An antibody Fv against a SnoaL-like domain-containing protein

The starting design is an antibody Fv that rests its heavy-chain loops against helix, strand and loop residues of a SnoaL-like domain-containing protein from Rhodobacterales. The structures and binding effects described here, however plausible, are computed rather than measured.

Target: MTDSLHILFEAWGDPSPEARAEKTDAAIGSEFYYSDPNTPAPITTRDAYLEYIAQFSAMMPGAAAKVVAVSEHHGHARATVDFEKDGQRMVRGQYFADLKDGKVVRLIGFTGMGEPD

Starting design: VH: QVQLQQSGPRLVRPSQTLSLTCAISGDAVKKPPVGWSWIRQSPSRGLEWLGRTFWFMSFQNDYAVSVKSRITVNPDTSRNQFTLQLNSVTPEDTALYYCARIQRSVVRGPSKFLDYWGQGTLVTVSS VL: QSALTQPASVSGSPGQSITISCTGTSSDVVISDDVNWYQQHPDKAPKVLLYEVSLRYSGVSSRFSGSKSGNTASLTISGLQAEDQADYHCSSQIGNELFVFGGGTKLTVL

This is the structural model for those sequences.
């Protein structure tokens, strides 16, 4: 279950388009919904999602996404993800995921440290 | 049509802060995946990229190593503009300053280029 | 000195082809495939001609073409015209420096 979330975020920042696609295909289900505050609209197709994460890799060479915490129950997950470059965190996100048959079918992200201010 | 309009003082004394503003029309300072840069041009160094601001879940910055300790680029969504601040200037900072948009392409592979430029502001650093 | 070397000047006659080179200055200054070419007429801001080595920006004539071999990128202008007289700048990403520009090349059309 959580392996799919780790694999999904490992595709972010991979310089190889082929490796990004392979990791994404290993992680997502046949239905896939993605949204975060940076997307102009929710992403509902594999190809649009791959384009989006390709832009991350191109815009910020050497950046990566790191899953630092996961909690899970009944096919739902919350993941804390750090987007890092040069050993420095650029932004922290809180992602909420739905999984089906071990694959991510819905992934919604917000910015934030995960704590009340 | 995207247009970039620069403003700011044209004469700055040594040790002071150079401050320039780039107002955006026909686009937005918060519009991923585009970014917003400052570039300068002088006879001795030619074109020199200084830094950028861009939005990825929050505003991010990248700065050229040569000016990293002295530069700040600030976006302003309410005025749809971005500014350059360059601290502790010397006569070597005398240059023609441009703002420009970073556009991206993924046609063949990820790439980027500066497609819209401001009109340029000649800033002289002198006593 | 720029990390990218361009010839200071080149010249050609109308109708000829010319090539402007852009080379990393050492084995430690390696040009990426993110190579741009910019044209700058006197007292004007630069305008992008090519990106990603050889892709033409919208509205740019097919007379402008680009290539890269090893650590050298090249801009070729065919069918040279009077209005091609300008300064030409290459850029590439080198390491974490997003836009490293060459020293520029003044093209004179004779």
């Amino acid at each position: 279950m959580t392996d799919s979330l780790h694999i999904l975020f490992e595709a972010w920042g991979d310089p190889s388009p082929e490796a990004r696609a392979e990791k994404t295909d290993a992680a997502i289900g046949s239905e896939f919904y993605y949204s975060d505050p940076n997307t102009p609209a929710p992403i509902t197709t594999r190809d649009a999602y791959l384009e989006y994460i390709a832009q991350f890799s191109a815009m910020m060479p050497g950046a990566a996404a790191k899953v630092v915490a996961v909690s899970e129950h009944h096919g739902h997950a919350r993941a804390t993800v750090d987007f890092e470059k040069d050993g420095q965190r650029m932004v922290r996100g809180q992602y909420f995921a739905d999984l089906k048959d071990g694959k991510v079918v819905r992934l919604i992200g917000f910015t934030g440290m995960g704590e009340p201010d | 049509q995207v247009q970039l309009q620069q403003s700011g003082p044209r004469l700055v004394r040594p040790s002071q802060t150079l401050s320039l503003t780039c107002a955006i029309s026909g686009d937005a300072v918060k519009k991923p995946p585009v970014g917003w840069s400052w570039i300068r041009q002088s006879p001795s160094r030619g074109l020199e990229w200084l830094g950028r601001t861009f939005w990825f879940m929050s505003f991010q910055n990248d700065y050229a190593v040569s000016v990293k300790s002295r530069i700040t680029v600030n976006p302003d969504t309410s005025r749809n503009q971005f500014t350059l601040q360059l601290n502790s200037v010397t006569p070597e900072d005398t240059a023609l300053y441009y703002c420009a948009r970073i556009q991206r392409s993924v046609v063949r592979g990820p790439s980027k280029f500066l497609d819209y430029w401001g009109q340029g502001t000649l800033v002289t650093v002198s006593s | 000195q720029s990390a990218l070397t361009q010839p200071a000047s080149v010249s050609g006659s109308p109708g000829q082809s010319i090539t402007i080179s852009c080379t990393g200055t050492s084995s430690d200054v390696v040009i990426s495939d993110d190579v741009n070419w910019y044209q700058q007429h006197p007292d004007k801001a630069p305008k992008v001609l090519l990106y990603e080595v050889s892709l033409r920006y919208s509205g740019v004539s097919s007379r402008f073409s680009g290539s890269k071999s090893g650590n050298t990128a090249s801009l070729t202008i065919s069918g040279l015209q009077a209005e091609d007289q300008a300064d030409y700048h290459c850029s590439s990403q080198i390491g974490n420096e997003l836009f490293v520009f060459g020293g520029g090349t003044k093209l004179t059309v004779l």

The heavy chain (HC), light chain (LC) and target are each numbered sequentially. In CDR-H2, HC Phe56 sits among target Trp12, Asn38, Phe56, Phe83, Met60 and Val91, while HC Met57 lies against target Asp36, Phe83, Val91 and Thr111. CDR-H3 meets the target helix bearing Gln55, Ala58 and Met59.

The first step, HC P32F in CDR-H1, is predicted to bind more strongly than the start. Proline meets only target Asn38, whereas phenylalanine also reaches Tyr52, Gln55, Phe56 and Met59 on the helix. Covering this surface probably outweighs the loss of a salt bridge between HC Asp62 and target Lys85. The variant becomes the current lead.

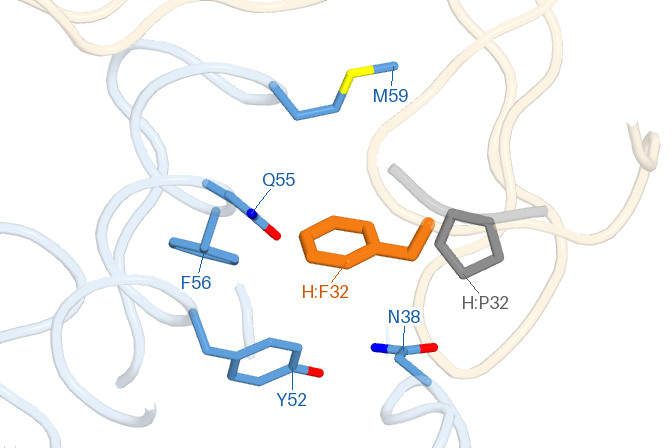
HC P32F is shown with the old side chain gray, the new one orange, and target Asn38, Tyr52, Gln55, Phe56 and Met59 blue. Only one of the repeated predictions is pictured each time, with dashes for its possible hydrogen bonds; the text goes by what most predictions agree on, which may be fewer bonds.

Judged against the current lead, HC F56N/LC L98D has a far looser predicted hold. HC Phe56 occupies a largely hydrophobic pocket, while LC Leu98 in CDR-L3 only grazes target Lys85. The variant cannot be placed reliably, and this step alone cannot apportion the loss.

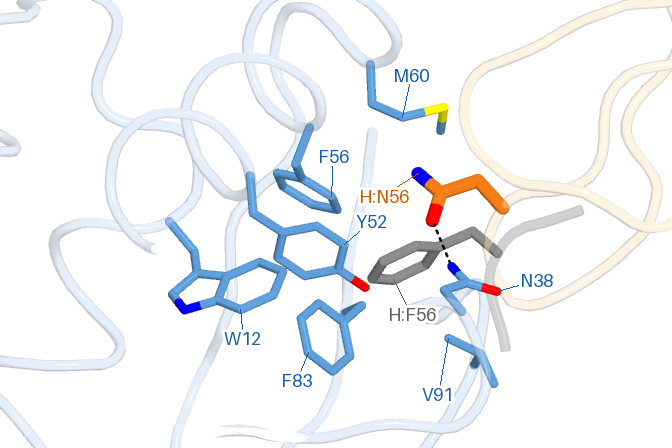
HC F56N is shown with target Trp12, Phe56, Met60 and Phe83.

As for HC W55F/LC N96S, the Fv is expected to bind about as well as before. In CDR-H2, phenylalanine lies against target Asn38 and makes a backbone hydrogen bond to it, preserving a link that tryptophan also provides. In CDR-L3, the shorter serine loses the hydrogen bond to target Asp86. The effects may be small or may cancel, and neither mutation is kept.

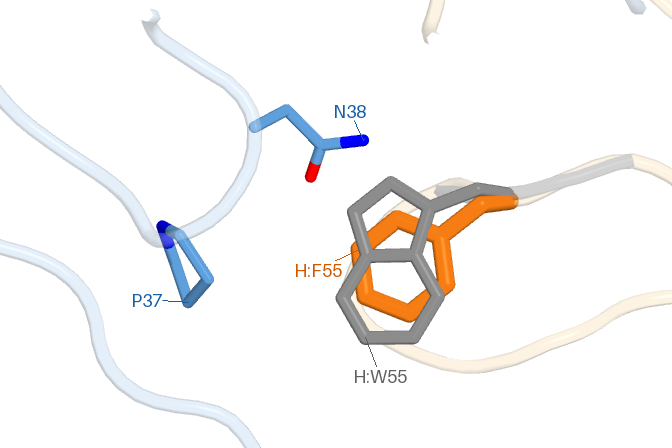
HC W55F is shown beside target Pro37 and Asn38.

With HC F32L/S58T present, the modelled hold loosens greatly, and no dependable structure emerges. HC Phe32 spans target Asn38 and the helix, whereas HC Ser58 merely brushes target Val91. Losing the ring is the likelier cause, though the two mutations are not separated.

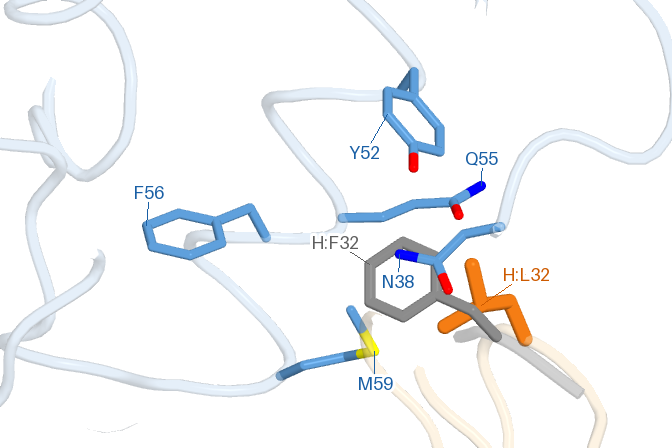
HC F32L is shown with target Asn38, Tyr52, Gln55 and Met59.

By the prediction, HC F56N alone likely diminishes binding severely. Again the Fv cannot be positioned with confidence. A small polar amide is presumably a poor substitute for a ring among aromatic and aliphatic side chains, and it suffices for a large loss without LC L98D.

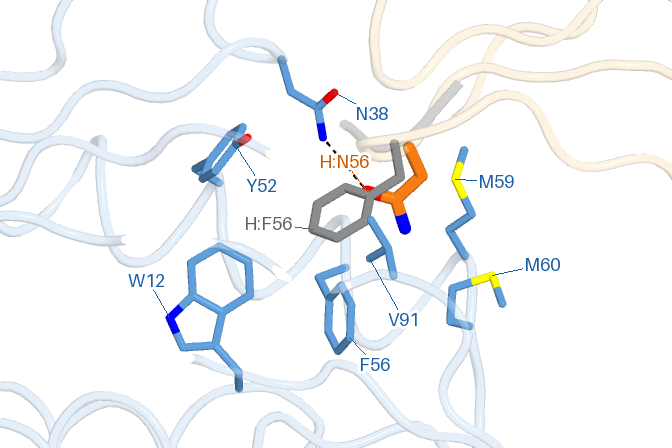
HC F56N is shown with target Trp12, Phe56, Met60 and Val91.

For HC F54D in CDR-H2, the computed verdict is an impaired binder. Phenylalanine rests on target Met59 and Met60, but aspartate keeps only Met59, and the backbone hydrogen bond from HC Met57 to target Thr111 disappears. Shielding a carboxylate from water beside methionines is probably costly.

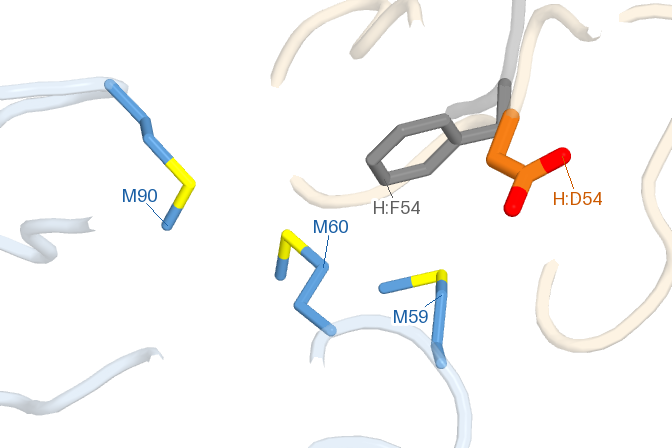
HC F54D is shown with target Met59, Met60 and Met90.

HC F54Y, set against the current lead, is predicted to be equivalent. Tyrosine keeps target Met60 but leaves Met59, and HC Asp62 regains its salt bridge to target Lys85. The position appears to accept either aromatic ring, and phenylalanine stays.

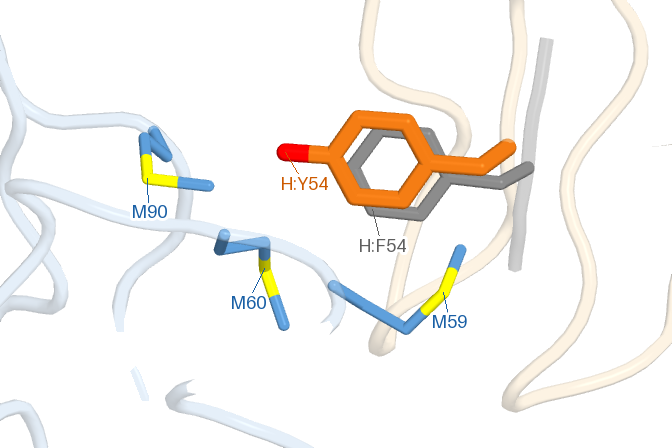
HC F54Y is shown with target Met59, Met60 and Met90.

Compared with the current lead, HC R104A in CDR-H3 has a far firmer predicted hold. Arginine lies along target Gln55 and Ala58, while alanine meets Met59. HC Val106 now reaches target Glu51 and Gln55, and LC Leu98 reaches target Pro61, although HC Phe32 leaves target Phe56. Removing a long charged side chain may let the neighboring loops settle closer. The mutation is carried forward.

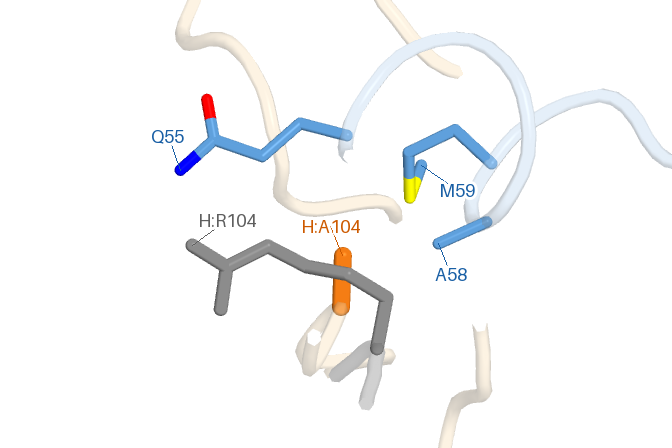
HC R104A is shown with target Gln55, Ala58 and Met59.

With HC M57V, the Fv ends up binding worse in the model. Valine retains target Val91 and Thr111 but loses Phe83, Phe110 and the backbone hydrogen bond to Thr111. The branched side chain seems too short to reach across these strands.

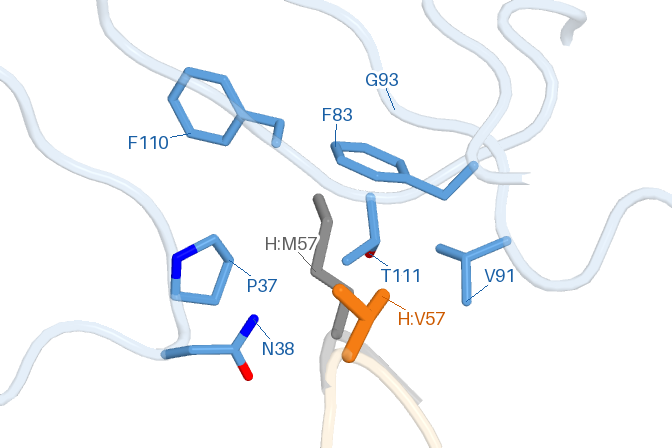
HC M57V is shown with target Phe83, Val91, Phe110 and Thr111.

Once HC M57F/S58E is present, the hold is predicted to tighten. Phenylalanine keeps the contacts of methionine and extends its packing to target Asp36, Pro37, Asn38, Gly93 and Tyr95. Glutamate lies against target Val91 and Thr111, where serine only skims Met90 and Val91. Better filling by the ring is a plausible explanation, but the gain belongs to the pair, and both join the current lead.

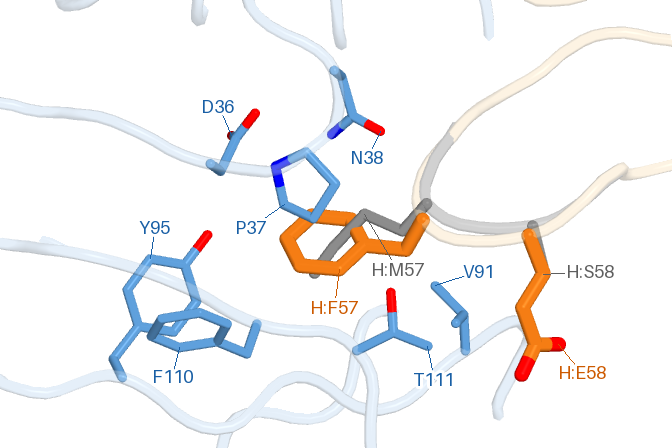
HC M57F/S58E is shown with target Pro37, Val91, Tyr95, Phe110 and Thr111.

According to the model, HC F56I likely weakens binding a great deal. Isoleucine still touches target Phe56 and Met60 but gives up Trp12, Asn38, Phe83 and Val91. Hydrophobic character apparently cannot replace the reach and flat shape of the ring.

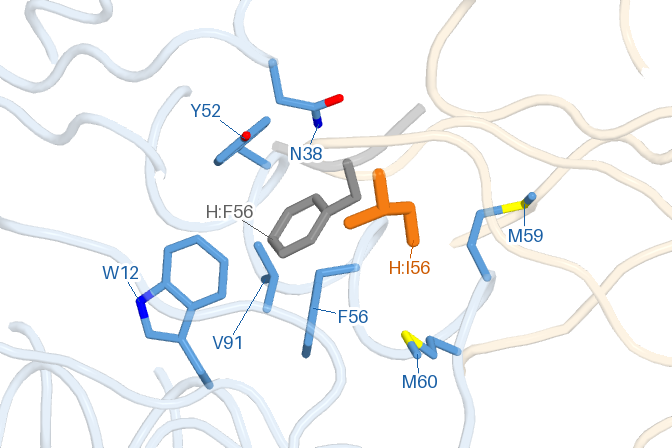
HC F56I is shown with target Trp12, Asn38, Phe56 and Met60.

The predicted verdict on HC F32V/F54M is a badly impaired binder. Valine keeps only target Asn38 and abandons the helix, while methionine preserves the contacts with target Met59 and Met60. This points toward HC position 32 without isolating it.

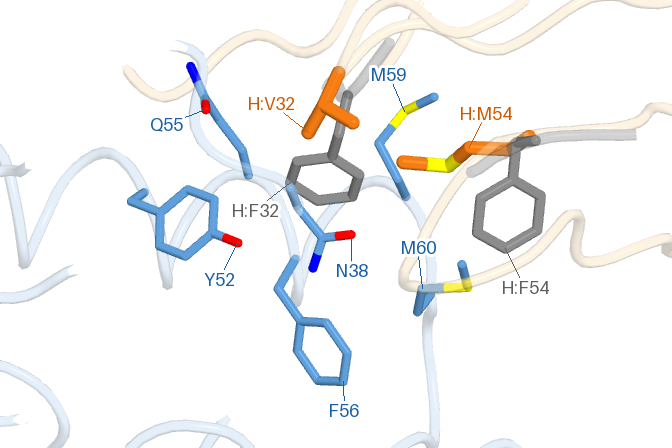
HC F32V/F54M is shown with target Asn38, Tyr52, Gln55, Met59 and Met60.

HC R52Y in CDR-H2 is computed to bind more weakly than the current lead. Both side chains hydrogen-bond to the backbone of target Met59, so that contact does not explain the difference. The ring may disturb its neighbors, since HC Trp55 loses its packing against target Asn38 and HC Phe56 leaves target Met60.

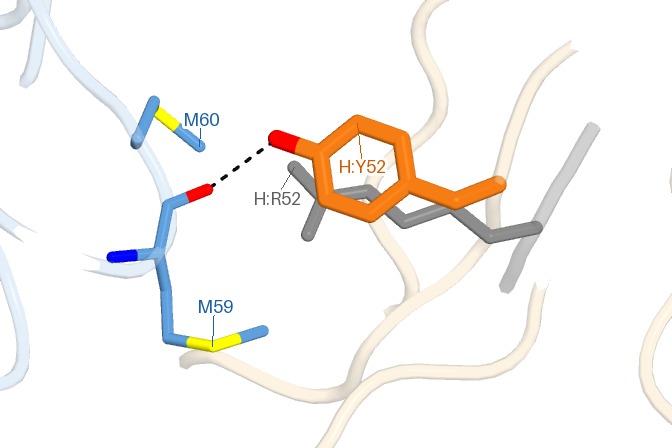
HC R52Y is shown beside target Met59 and Met60.

Judged against the current lead, HC F57I has a much looser modelled hold. Isoleucine still lies against target Phe83, Val91 and Thr111, but no longer covers Asp36, Pro37, Asn38, Gly93, Tyr95 or Phe110, and the backbone hydrogen bond to Thr111 goes. Because HC Glu58 remains, this step shows that the ring matters in its own right.

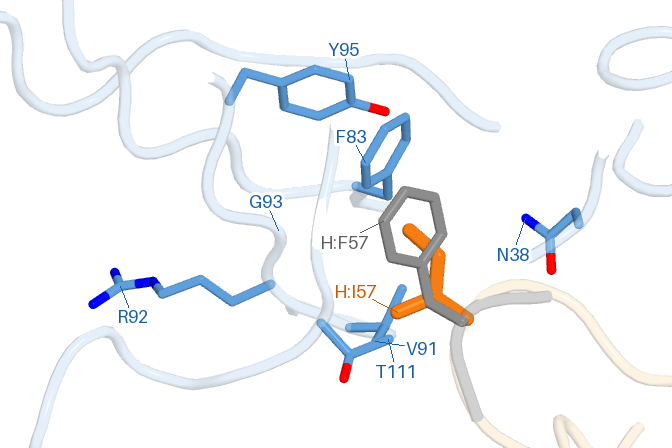
HC F57I is shown with target Phe83, Val91, Tyr95 and Thr111.

As for HC F56V, the Fv is expected to bind far worse. Like isoleucine, valine reaches only target Phe56 and Met60, and neighboring HC Phe57 loses target Pro37 and Tyr95. An underfilled pocket may unsettle the rest of the loop.

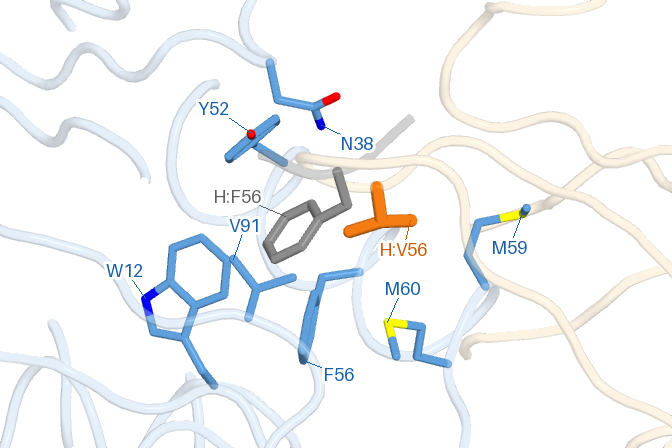
HC F56V is shown with target Trp12, Phe56, Met60 and Val91.

With HC P33W/LC L98M in place, the predicted hold loosens sharply. In CDR-H1, tryptophan keeps proline's contact with target Gln55 and adds Pro40, while the LC methionine keeps target Pro61 and adds Met59. However, HC Phe32 leaves target Met59, and HC Trp55 and Phe56 lose their packing against target Asn38. Added bulk or the loss of proline's rigidity may displace these rings.

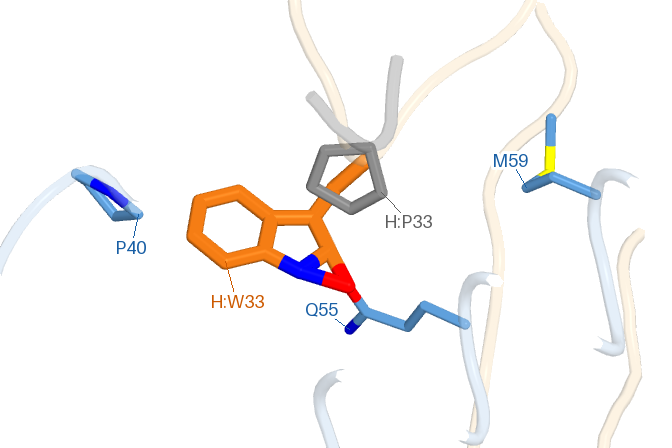
HC P33W is shown with target Pro40, Gln55 and Met59.

The model indicates that HC G35L in CDR-H1 likely diminishes binding greatly. Leucine presses against target Met59, which glycine scarcely reaches, but HC Phe32 and Phe54 both lose that residue, and HC Phe32 also leaves target Gln55. Glycine probably leaves room that the rings need.

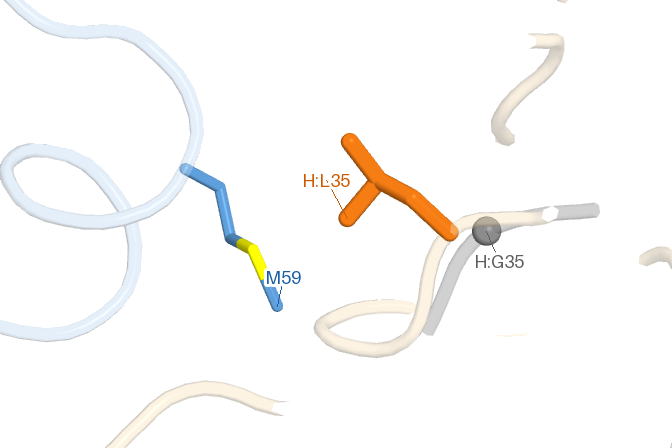
HC G35L is shown beside target Met59.

The best design of the series carries HC P32F/M57F/S58E/R104A with an unchanged LC. It is predicted to bind far better than the start, through a confidently modelled interface.

Final design: VH: QVQLQQSGPRLVRPSQTLSLTCAISGDAVKKFPVGWSWIRQSPSRGLEWLGRTFWFFEFQNDYAVSVKSRITVNPDTSRNQFTLQLNSVTPEDTALYYCARIQASVVRGPSKFLDYWGQGTLVTVSS VL: QSALTQPASVSGSPGQSITISCTGTSSDVVISDDVNWYQQHPDKAPKVLLYEVSLRYSGVSSRFSGSKSGNTASLTISGLQAEDQADYHCSSQIGNELFVFGGGTKLTVL

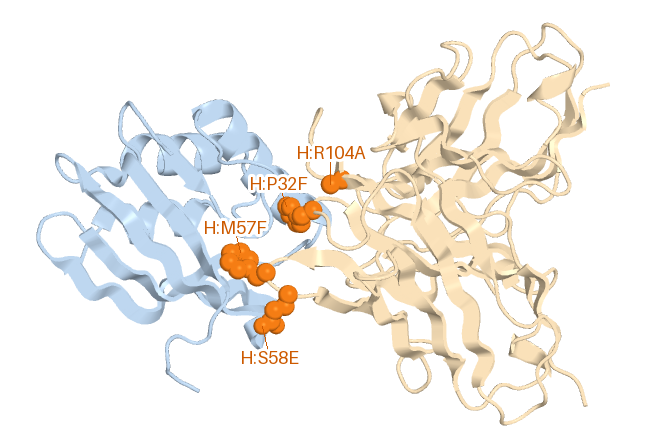
The whole final complex is shown with the target pale blue, the binder pale orange, and side chains that differ from the start as orange spheres.

Against this target, the predictions favor phenylalanine at the core of the interface: at HC 56 in the pocket around target Trp12 and Phe83, at HC 57 across the strands, and at HC 32 between target Asn38 and the helix. In support, they favor phenylalanine or tyrosine at HC 54, arginine over tyrosine at HC 52, and small residues at HC 35 and 104 beside target Met59. HC Pro33 and Glu58 fit the best design, though the evidence for each comes only from paired mutations. They disfavor branched aliphatic replacements for the core rings, small polar or charged groups in the hydrophobic patches, and bulk that crowds the target helix.